# Fitting an antibody to a PIN-family toxin

The starting design is an antibody Fv whose loops rest on a mostly helical surface of its target, a putative PIN-family toxin from a Bacteroidota toxin-antitoxin system.

Target: MKNKFFVFDTNTLISASIAYTSNPKKAVDKARRVGKLLFSNETLNELSLVLMRRKFDKYISLEDRLVYLQRVEKEATIRVTTSNFTDCRDVKDNIFLNLAFDWNAECIISGDTDLLILNPFKEIPIITPTQFLEQYS

Starting design: VH: EVQLQQSGAELVKAGASVKLSCPASGLTFTNYYMHWVKQRPEQGLEWIGRIYAGDGDAKFDPKFQGKATITADTSSNTAYLQLSSLTSEDTAVYYCARQFMLYLKYWGQGTTLTVSS VL: DIQMTQSSSSFSVSLGDRVTITCKATEDIKIPVAWYQQKPGSAPRLLISGYSNPQTGVPSRFSGSGSGKDYTLSITSLQTEDVATYYCQQFDEEGTTFGGGTKLEIK

This is the structural model for those sequences.
Amino acid sequence: MKNKFFVFDTNTLISASIAYTSNPKKAVDKARRVGKLLFSNETLNELSLVLMRRKFDKYISLEDRLVYLQRVEKEATIRVTTSNFTDCRDVKDNIFLNLAFDWNAECIISGDTDLLILNPFKEIPIITPTQFLEQYS
Amino acid sequence: EVQLQQSGAELVKAGASVKLSCPASGLTFTNYYMHWVKQRPEQGLEWIGRIYAGDGDAKFDPKFQGKATITADTSSNTAYLQLSSLTSEDTAVYYCARQFMLYLKYWGQGTTLTVSS
Amino acid sequence: DIQMTQSSSSFSVSLGDRVTITCKATEDIKIPVAWYQQKPGSAPRLLISGYSNPQTGVPSRFSGSGSGKDYTLSITSLQTEDVATYYCQQFDEEGTTFGGGTKLEIK
């Protein structure tokens, strides 16, 4: 039986970690129930750099963020990517396209307009957390 | 697999400048910080600075402000360390390292720099 | 900036010993230190990252611990291949700092 792979952008994962009743959180939880959250070394690395920024101190203690990262590193489905797409306006975001394409993700879940305007990317949906919850109900 | 193959040993006169290179392979270069670390003979590790290859944002230890310049070339996937106004204090091994998450996971073999009078 | 101090520059040790290497920060650090091993003529090697667990391929006799300003690397049964210099490293958003190193020497 094939596992379904879901790619979340960094800001959606961070939003999910901040607010336990938010649509990002619900989307992450649903994706874990119906499949697997897919990471590359690049997307895992970006999550660690962004989540450790001091601006998040007022939302989540550093200790809780470090525990979250440790759990993600141990439990995530991590895959090596070989694609080098350049479609994103922000070059840093191409890592999500590379990952999703190389490993046939079901969709990319993002609130970022620069990713969303590429929907669909090579037949891969790029959708918001709200759209994901509606489509995979 | 990440590989950092640093440039070869350098012998340079005091007062001159040198540019050391660290071509990287194995991972998307533009998404990683590259670090430079100095180690004098029989001494500890000293962090020089880092660069984010994707946007060229560099930061330095205050001791190396004005001494070191760090650049990255995304077309060759290479990080560079330039050292100016060389003195005997600059004689050292210089390591490049690629950051993964919050730590320096991948290290080059080091480049030995000798500064002669 | 935060400074990292390793109080002992060297230890004389015997095979099979339990060895504890300490690293102290000038301020409470928020991200747990990483530990590196360096053998003569070689680049440093990451041993312990973040939450005290050894990296893949690092023997289980290595462990890290600590909080606030005080951090330790423990080796529970010293082997010949563990004779090296050990460095702690802290990370923050502005950069990174290494400790001065602690060299293990066989008696």
């Amino acid at each position: 039986m094939k596992n379904k792979f879901f790619v979340f952008d960094t800001n959606t994962l961070i939003s999910a970690s901040i607010a336990y009743t938010s649509n990002p959180k619900k989307a992450v939880d649903k994706a874990r129930r119906v499949g697997k959250l897919l990471f590359s070394n690049e997307t895992l690395n970006e999550l660690s750099l962004v989540l450790m920024r001091r601006k998040f101190d007022k939302y989540i203690s550093l200790e809780d963020r470090l525990v979250y990262l440790q759990r993600v590193e141990k439990e995530a489905t991590i895959r090596v990517t070989t694609s080098n797409f350049t479609d994103c306006r922000d070059v840093k975001d191409n890592i999500f396209l590379n990952l999703a394409f190389d490993w046939n993700a079901e969709c990319i879940i993002s609130g970022d307009t620069d990713l969303l305007i590429l929907n669909p990317f090579k037949e891969i949906p790029i959708i918001t957390p709200t759209q994901f919850l509606e489509q995979y109900s | 697999e990440v590989q950092l193959q640093q440039s070869g040993a350098e012998l340079v006169k005091a007062g001159a400048s040198v540019k050391l290179s660290c071509p990287a392979s194995g991972l998307t270069f533009t998404n990683y910080y590259m670090h430079w670390v100095k180690q004098r003979p029989e001494q500890g590790l000293e962090w020089i600075g880092r660069i984010y290859a994707g946007d060229g944002d560099a930061k330095f230890d205050p001791k190396f402000q004005g001494k070191a310049t760090i650049t990255a070339d995304t077309s060759s996937n290479t990080a560079y360390l330039q050292l100016s106004s060389l003195t005997s204090e600059d004689t050292a091994v210089y390591y490049c390292a690629r950051q993964f998450m919050l730590y320096l996971k991948y290290w080059g073999q080091g480049t030995t720099l000798t500064v002669s009078s | 900036d935060i400074q990292m101090t390793q109080s002992s520059s060297s230890f004389s040790v015997s095979l099979g010993d339990r060895v504890t290497i300490t690293c102290k920060a000038t301020e409470d650090i928020k991200i747990p230190v990483a530990w590196y091993q360096q053998k003569p003529g070689s680049a440093p090697r990451l041993l312990i990252s973040g939450y005290s667990n050894p990296q893949t391929g690092v023997p289980s006799r290595f462990s890290g611990s600590g909080s606030g300003k005080d951090y330790t690397l423990s080796i529970t049964s010293l082997q010949t291949e563990d004779v090296a210099t050990y460095y702690c490293q802290q990370f923050d958003e502005e950069g990174t700092t290494f400790g001065g190193g602690t060299k293990l020497e066989i008696k």

None of these antibodies has been made or tested; all structures and binding effects are computed. Numbering runs sequentially along each chain. Antibody residues are marked VH or VL, and unmarked residues belong to the target.

VH loops cover Glu42, Asn45, Ser48 and Met52 and reach across to Lys92 and Ile95. VL lies against Leu62 and Leu66. Each mutant is built on the running best, initially this design.

## Leucine in place of VH Met101

The methionine lies against Leu44, Ser48 and Leu69, and its backbone hydrogen-bonds to Asn45. Does leucine hurt or help binding?

It hurts predicted binding badly, and no reliable pose emerges. A branched side chain may fit poorly where flexible methionine lies.

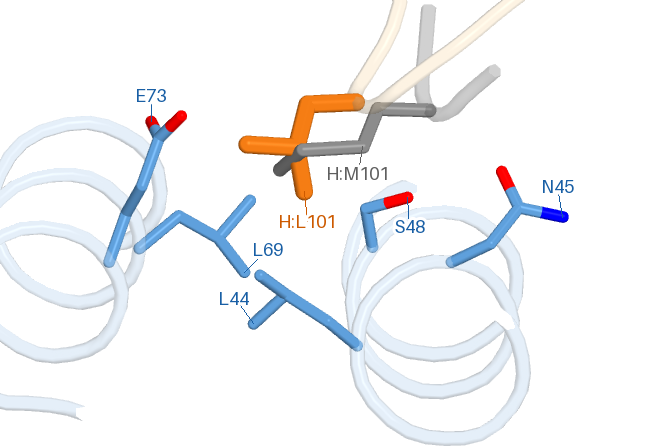
Leucine in place of VH Met101 near Leu44, Ser48 and Leu69, with the old side chain gray, the new orange and target residues blue. In every panel, a dashed line is a polar contact in that particular model; a bond that most other predictions lack is treated as absent in the text.

## Lysine in place of VL Asp92

The aspartate has no lasting contact with the target. Is reversing its charge a gain or a loss?

A predicted loss. Lysine finds no partner, and VH Tyr52 and VH Asp55 lose hold of Lys92. Repulsion from nearby Arg54 might shift the antibody.

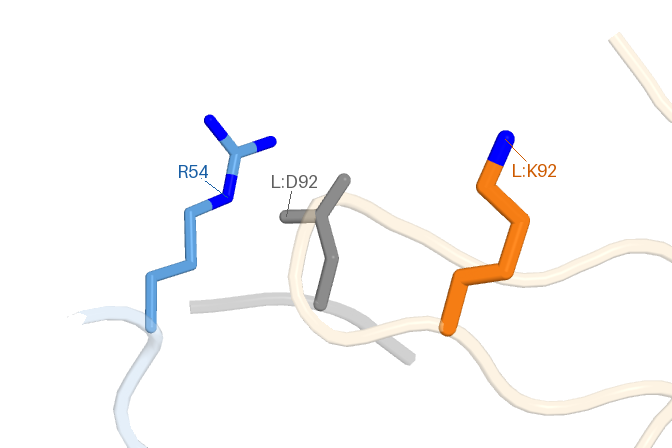
Lysine in place of VL Asp92, with Arg54.

## Phenylalanine in place of VH Tyr52

The tyrosine rests on Lys92. Does removing its hydroxyl weaken or strengthen binding?

It greatly weakens modelled binding, leaving the pose uncertain. The hydroxyl appears to matter, though the contacts do not show why.

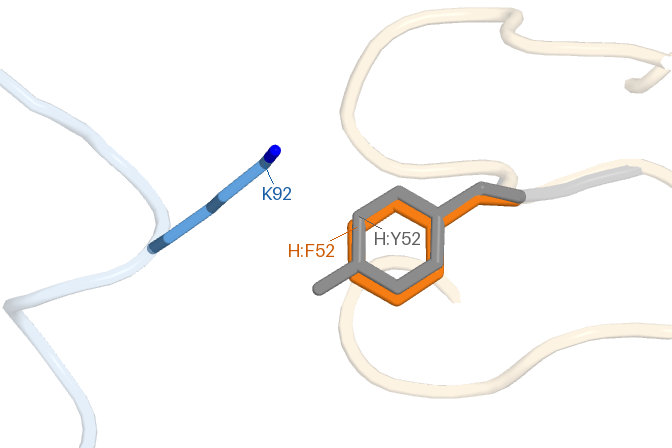
Phenylalanine in place of VH Tyr52, overlaid on the earlier pose beside Lys92.

## Threonine in place of VL Ile31

The isoleucine only grazes Met52, Leu62 and Leu66. Would threonine raise or lower binding?

It is expected to lower it sharply, and the antibody cannot be placed reliably. A polar side chain probably suits this greasy patch poorly.

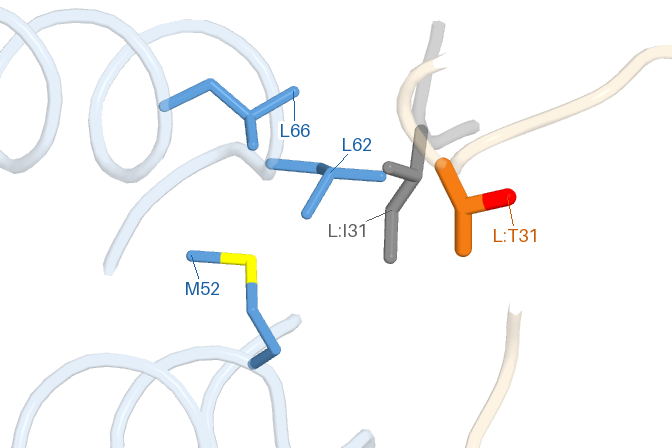
Threonine in place of VL Ile31, overlaid on the earlier pose near Met52, Leu62 and Leu66.

## Tyrosine in place of VH Asn31

The asparagine touches Glu42 and Ile95, with a hydrogen bond from its backbone to Asn45. Does tyrosine hurt or help?

It helps greatly in the prediction, and this mutant becomes the running best. The ring lies against Glu42, Val91 and Ile95, and the tyrosine hydrogen-bonds to Asn84 and Asn98. Elsewhere, VH Leu102 gains contact with Ser48, while VH Asp55 loses its salt bridge to Lys92. Tyrosine probably succeeds by covering nonpolar surface while reaching polar partners too distant for asparagine.

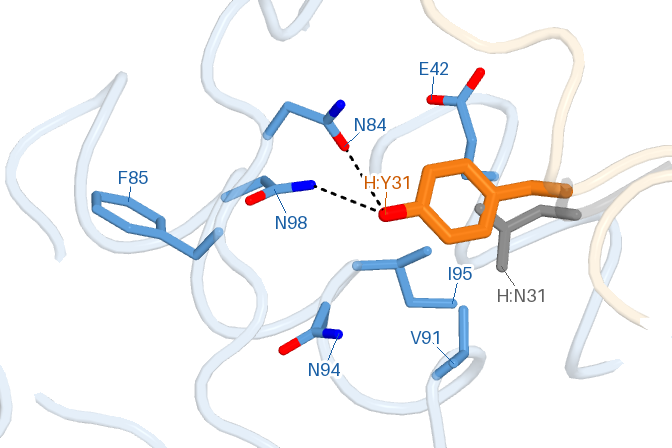
Tyrosine in place of VH Asn31, with Glu42, Asn84, Val91, Ile95 and Asn98.

## Phenylalanine in place of VH Tyr32

This tyrosine sits against Glu42 and Asn45 and hydrogen-bonds to the glutamate. Is phenylalanine a gain or a loss?

A loss, as computed. The ring keeps both neighbors and adds Asn41, and hydrogen bonds appear from VH Thr28 to Glu42 and from VH Tyr31 to Val91. These apparently cannot replace the hydroxyl's bond to Glu42.

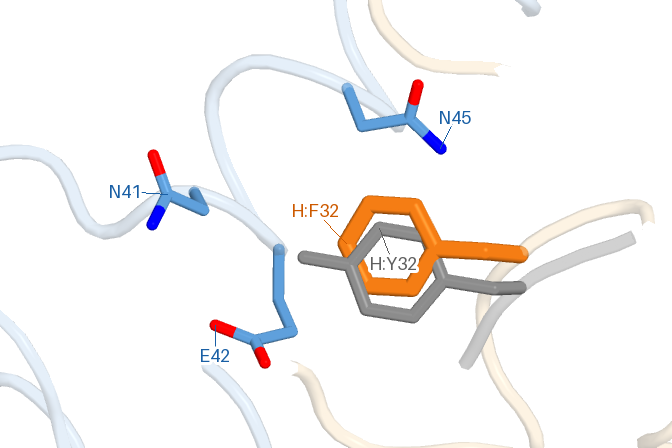
Phenylalanine in place of VH Tyr32, with Asn41, Glu42 and Asn45.

## Phenylalanine in place of VH Tyr33, isoleucine in place of VH Leu102, proline in place of VL Lys30

The tyrosine touches Leu49, the leucine Ser48 and Met52, and the lysine Leu62. Do these changes weaken or strengthen binding?

They weaken predicted binding. Phenylalanine and proline keep the old contacts, but isoleucine only skims Ser48 and Met52. That looser fit may contribute, though no change is tested alone.

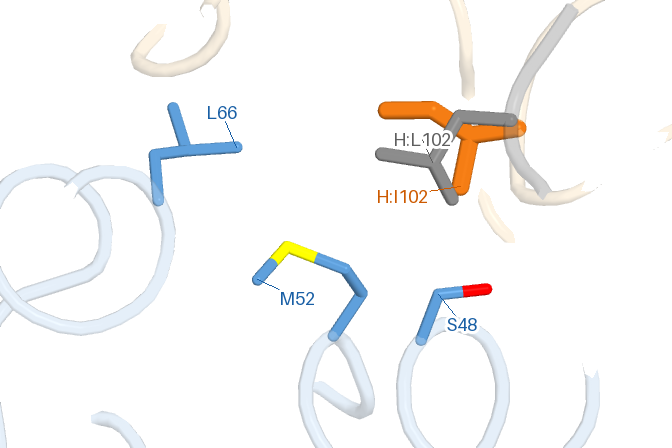
Isoleucine in place of VH Leu102, with Ser48, Met52 and Leu66.

## Tyrosine in place of VL Lys30

The lysine leans on Leu62. Would tyrosine raise or lower binding?

Neither; modelled binding stays about level, and the change is not kept. The ring merely brushes Asp57 and Leu62, seemingly adding little.

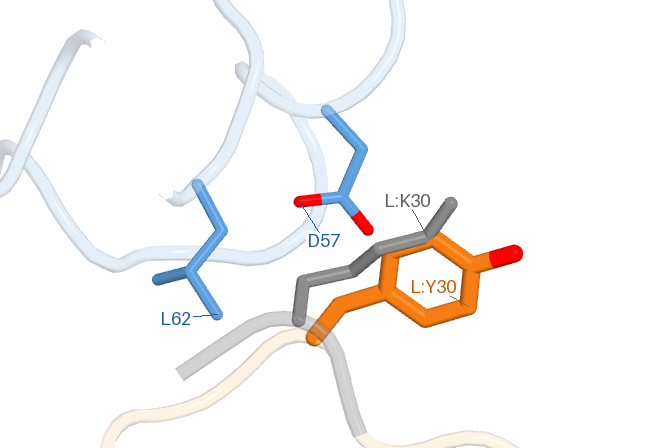
Tyrosine in place of VL Lys30 near Asp57 and Leu62, with the earlier antibody overlaid on the new pose.

## Isoleucine in place of VH Tyr31, threonine in place of VH Phe100, histidine in place of VL Asn53

The tyrosine spans Glu42, Val91 and Ile95 and bonds to Asn84 and Asn98. The phenylalanine covers Asn41 and Asn45, while the asparagine grazes Gln70. Does this combination hurt or help?

It hurts predicted binding severely, and no dependable pose remains. Removing both interface rings is a plausible cause, but the effects cannot be separated.

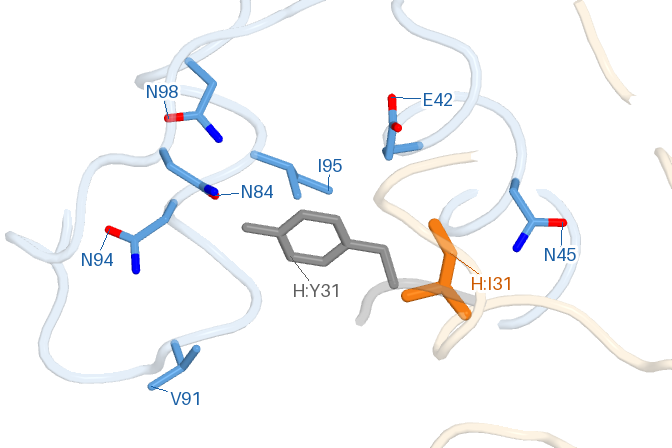
Isoleucine in place of VH Tyr31, with Glu42, Val91, Ile95 and Asn98.

## Aspartate in place of VH Leu27, leucine in place of VH Phe100, histidine in place of VL Tyr51

VH Leu27 just reaches Thr82, the phenylalanine covers Asn41 and Asn45, and the tyrosine rests on Leu66. Is this mutant a gain or a loss?

A large computed loss. Aspartate brings negative charge close to Glu42, the new leucine scarcely meets the asparagines, and histidine makes no lasting contact. Repulsion and lost packing could both contribute.

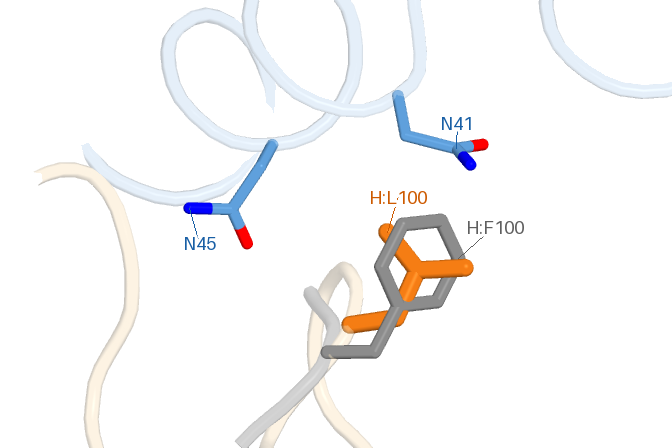
Leucine in place of VH Phe100, with Asn41 and Asn45.

## Asparagine in place of VH Tyr31, tryptophan in place of VH Tyr52, valine in place of VL Ile31

The old residues contact the Val91 and Ile95 patch, Lys92 and Met52, respectively. Does replacing them weaken or strengthen binding?

Modelled binding weakens drastically, with no trustworthy pose. Undoing the helpful tyrosine probably accounts for part of this; the other changes' shares are unknown.

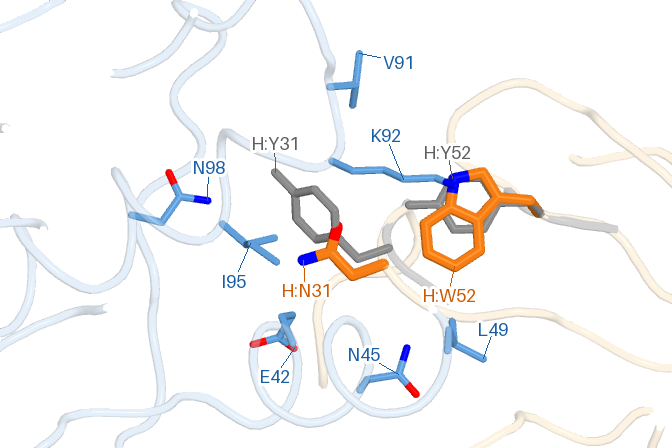
Asparagine in place of VH Tyr31 and tryptophan in place of VH Tyr52, overlaid on the earlier pose near Val91, Lys92 and Ile95.

## Glutamine in place of VH Leu27, glycine in place of VH Tyr33, valine in place of VL Ile31

The leucine brushes Thr82, the tyrosine covers Leu49, and the isoleucine meets Met52. Would these changes raise or lower binding?

They are expected to lower it. Glutamine and glycine hold no contacts, and valine only grazes Leu62. Uncovering Leu49 and Met52 may explain the decline.

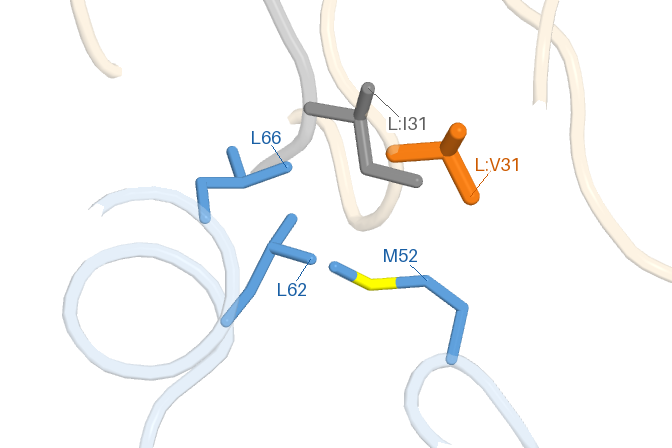
Valine in place of VL Ile31, with Met52, Leu62 and Leu66.

## Serine in place of VH Met101

In the running best, the methionine touches Ser48 and Leu69 and bonds to Asn45 through its backbone. Does serine hurt or help?

It hurts predicted binding. The backbone bond survives, but the side-chain packing disappears. VH Leu102 also loses Ser48, and VL Ile31 loses Met52. Serine seems too short to fill the space.

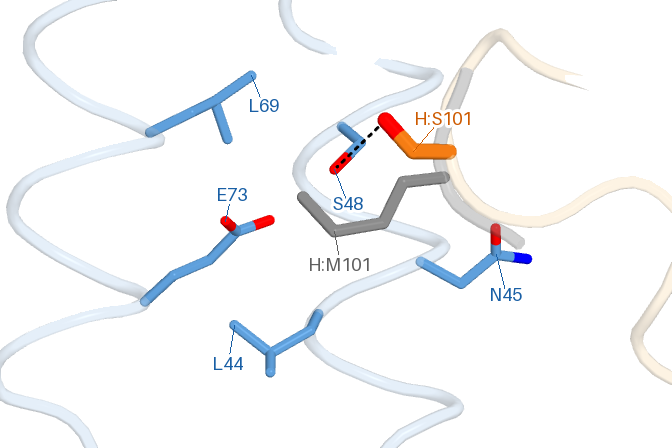
Serine in place of VH Met101, with Asn45, Ser48 and Leu69.

## Asparagine in place of VH Tyr31, valine in place of VH Met101, glycine in place of VL Ile31

The tyrosine covers Glu42, Val91 and Ile95, the methionine Ser48 and Leu69, and the isoleucine Met52. Is shrinking them a gain or a loss?

A heavy predicted loss, with no convincing pose. Each position has proved sensitive alone, so the damage is plausibly shared.

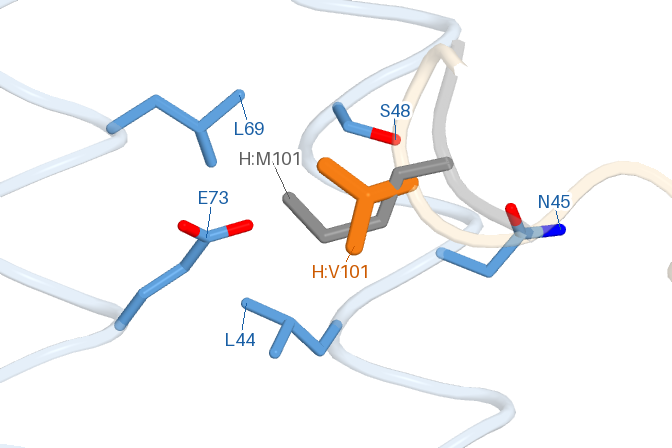
Valine in place of VH Met101, with Leu44, Ser48 and Leu69.

## Tyrosine in place of VH Phe100, histidine in place of VL Lys30, lysine in place of VL Asn53

The phenylalanine lies on Asn41 and Asn45, VL Lys30 touches Leu62, and VL Asn53 skims Gln70. Do these changes weaken or strengthen binding?

They strengthen modelled binding, and all three enter the running best. Tyrosine keeps the ring's packing and adds a hydrogen bond to Asn41. Histidine bonds to the backbone of Met52 and rests against Arg54. The new lysine has no steady partner, while VL Tyr51 gains Leu69. The added hydrogen bonds are a likely reason, though no single change can take the credit.

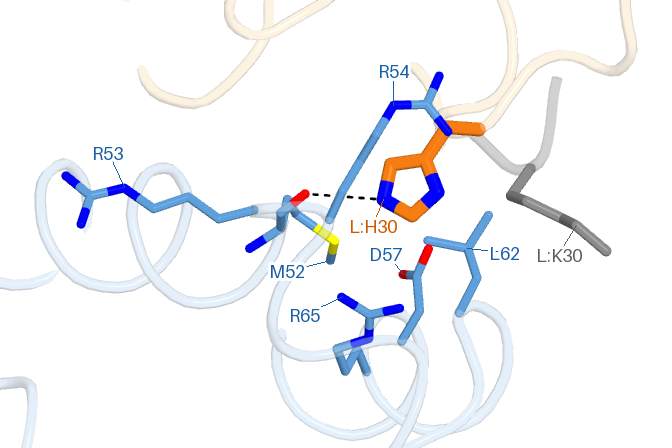
Histidine in place of VL Lys30 near Met52, Arg54 and Leu62, with the earlier antibody overlaid on the new pose.

## Tyrosine in place of VL Phe91

The phenylalanine makes no persistent target contact. Would tyrosine raise or lower binding?

Neither; expected binding is about unchanged, and the running best stands. Tyrosine just reaches Leu49, and its hydroxyl apparently finds no partner on the target.

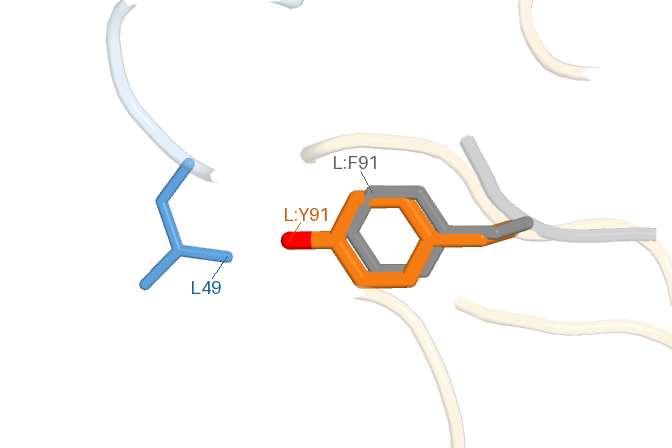
Tyrosine in place of VL Phe91, with Leu49.

## The resulting design and what the target wants

The best design has tyrosine in place of both VH Asn31 and VH Phe100, histidine in place of VL Lys30, and lysine in place of VL Asn53. It is predicted to bind far better than the start, in a confidently modelled pose.

Its sequence: VH: EVQLQQSGAELVKAGASVKLSCPASGLTFTYYYMHWVKQRPEQGLEWIGRIYAGDGDAKFDPKFQGKATITADTSSNTAYLQLSSLTSEDTAVYYCARQYMLYLKYWGQGTTLTVSS VL: DIQMTQSSSSFSVSLGDRVTITCKATEDIHIPVAWYQQKPGSAPRLLISGYSKPQTGVPSRFSGSGSGKDYTLSITSLQTEDVATYYCQQFDEEGTTFGGGTKLEIK

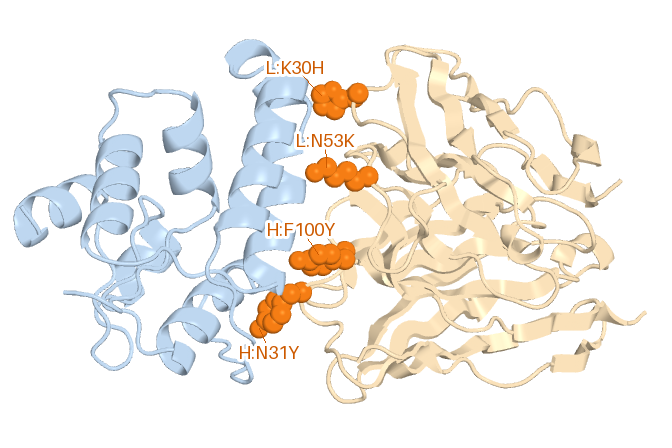
The whole complex, with the target pale blue, the antibody pale orange and side chains that differ from the start as orange spheres.

The predictions favor rings that both pack and hydrogen-bond. The clearest case is VH Tyr31, over Val91 and Ile95 and bonded to Asn98, followed by VH Tyr32 at Glu42. VH Tyr100 at Asn41 and VL His30 at Met52 fit the pattern, though they are supported only as part of a group. VH Tyr52, beside Lys92, is also best left as tyrosine.

Along the helices, they favor well-fitted nonpolar side chains: long, unbranched VH Met101 at Ser48, VL Ile31 at Met52, and probably VH Leu102 against both.

They disfavor stripping the hydroxyl from VH Tyr32 or VH Tyr52, branching or shortening VH Met101, and making VL Ile31 polar. More tentatively, they argue against losing the ring at VH position 100 or placing like charges near Glu42 or Arg54.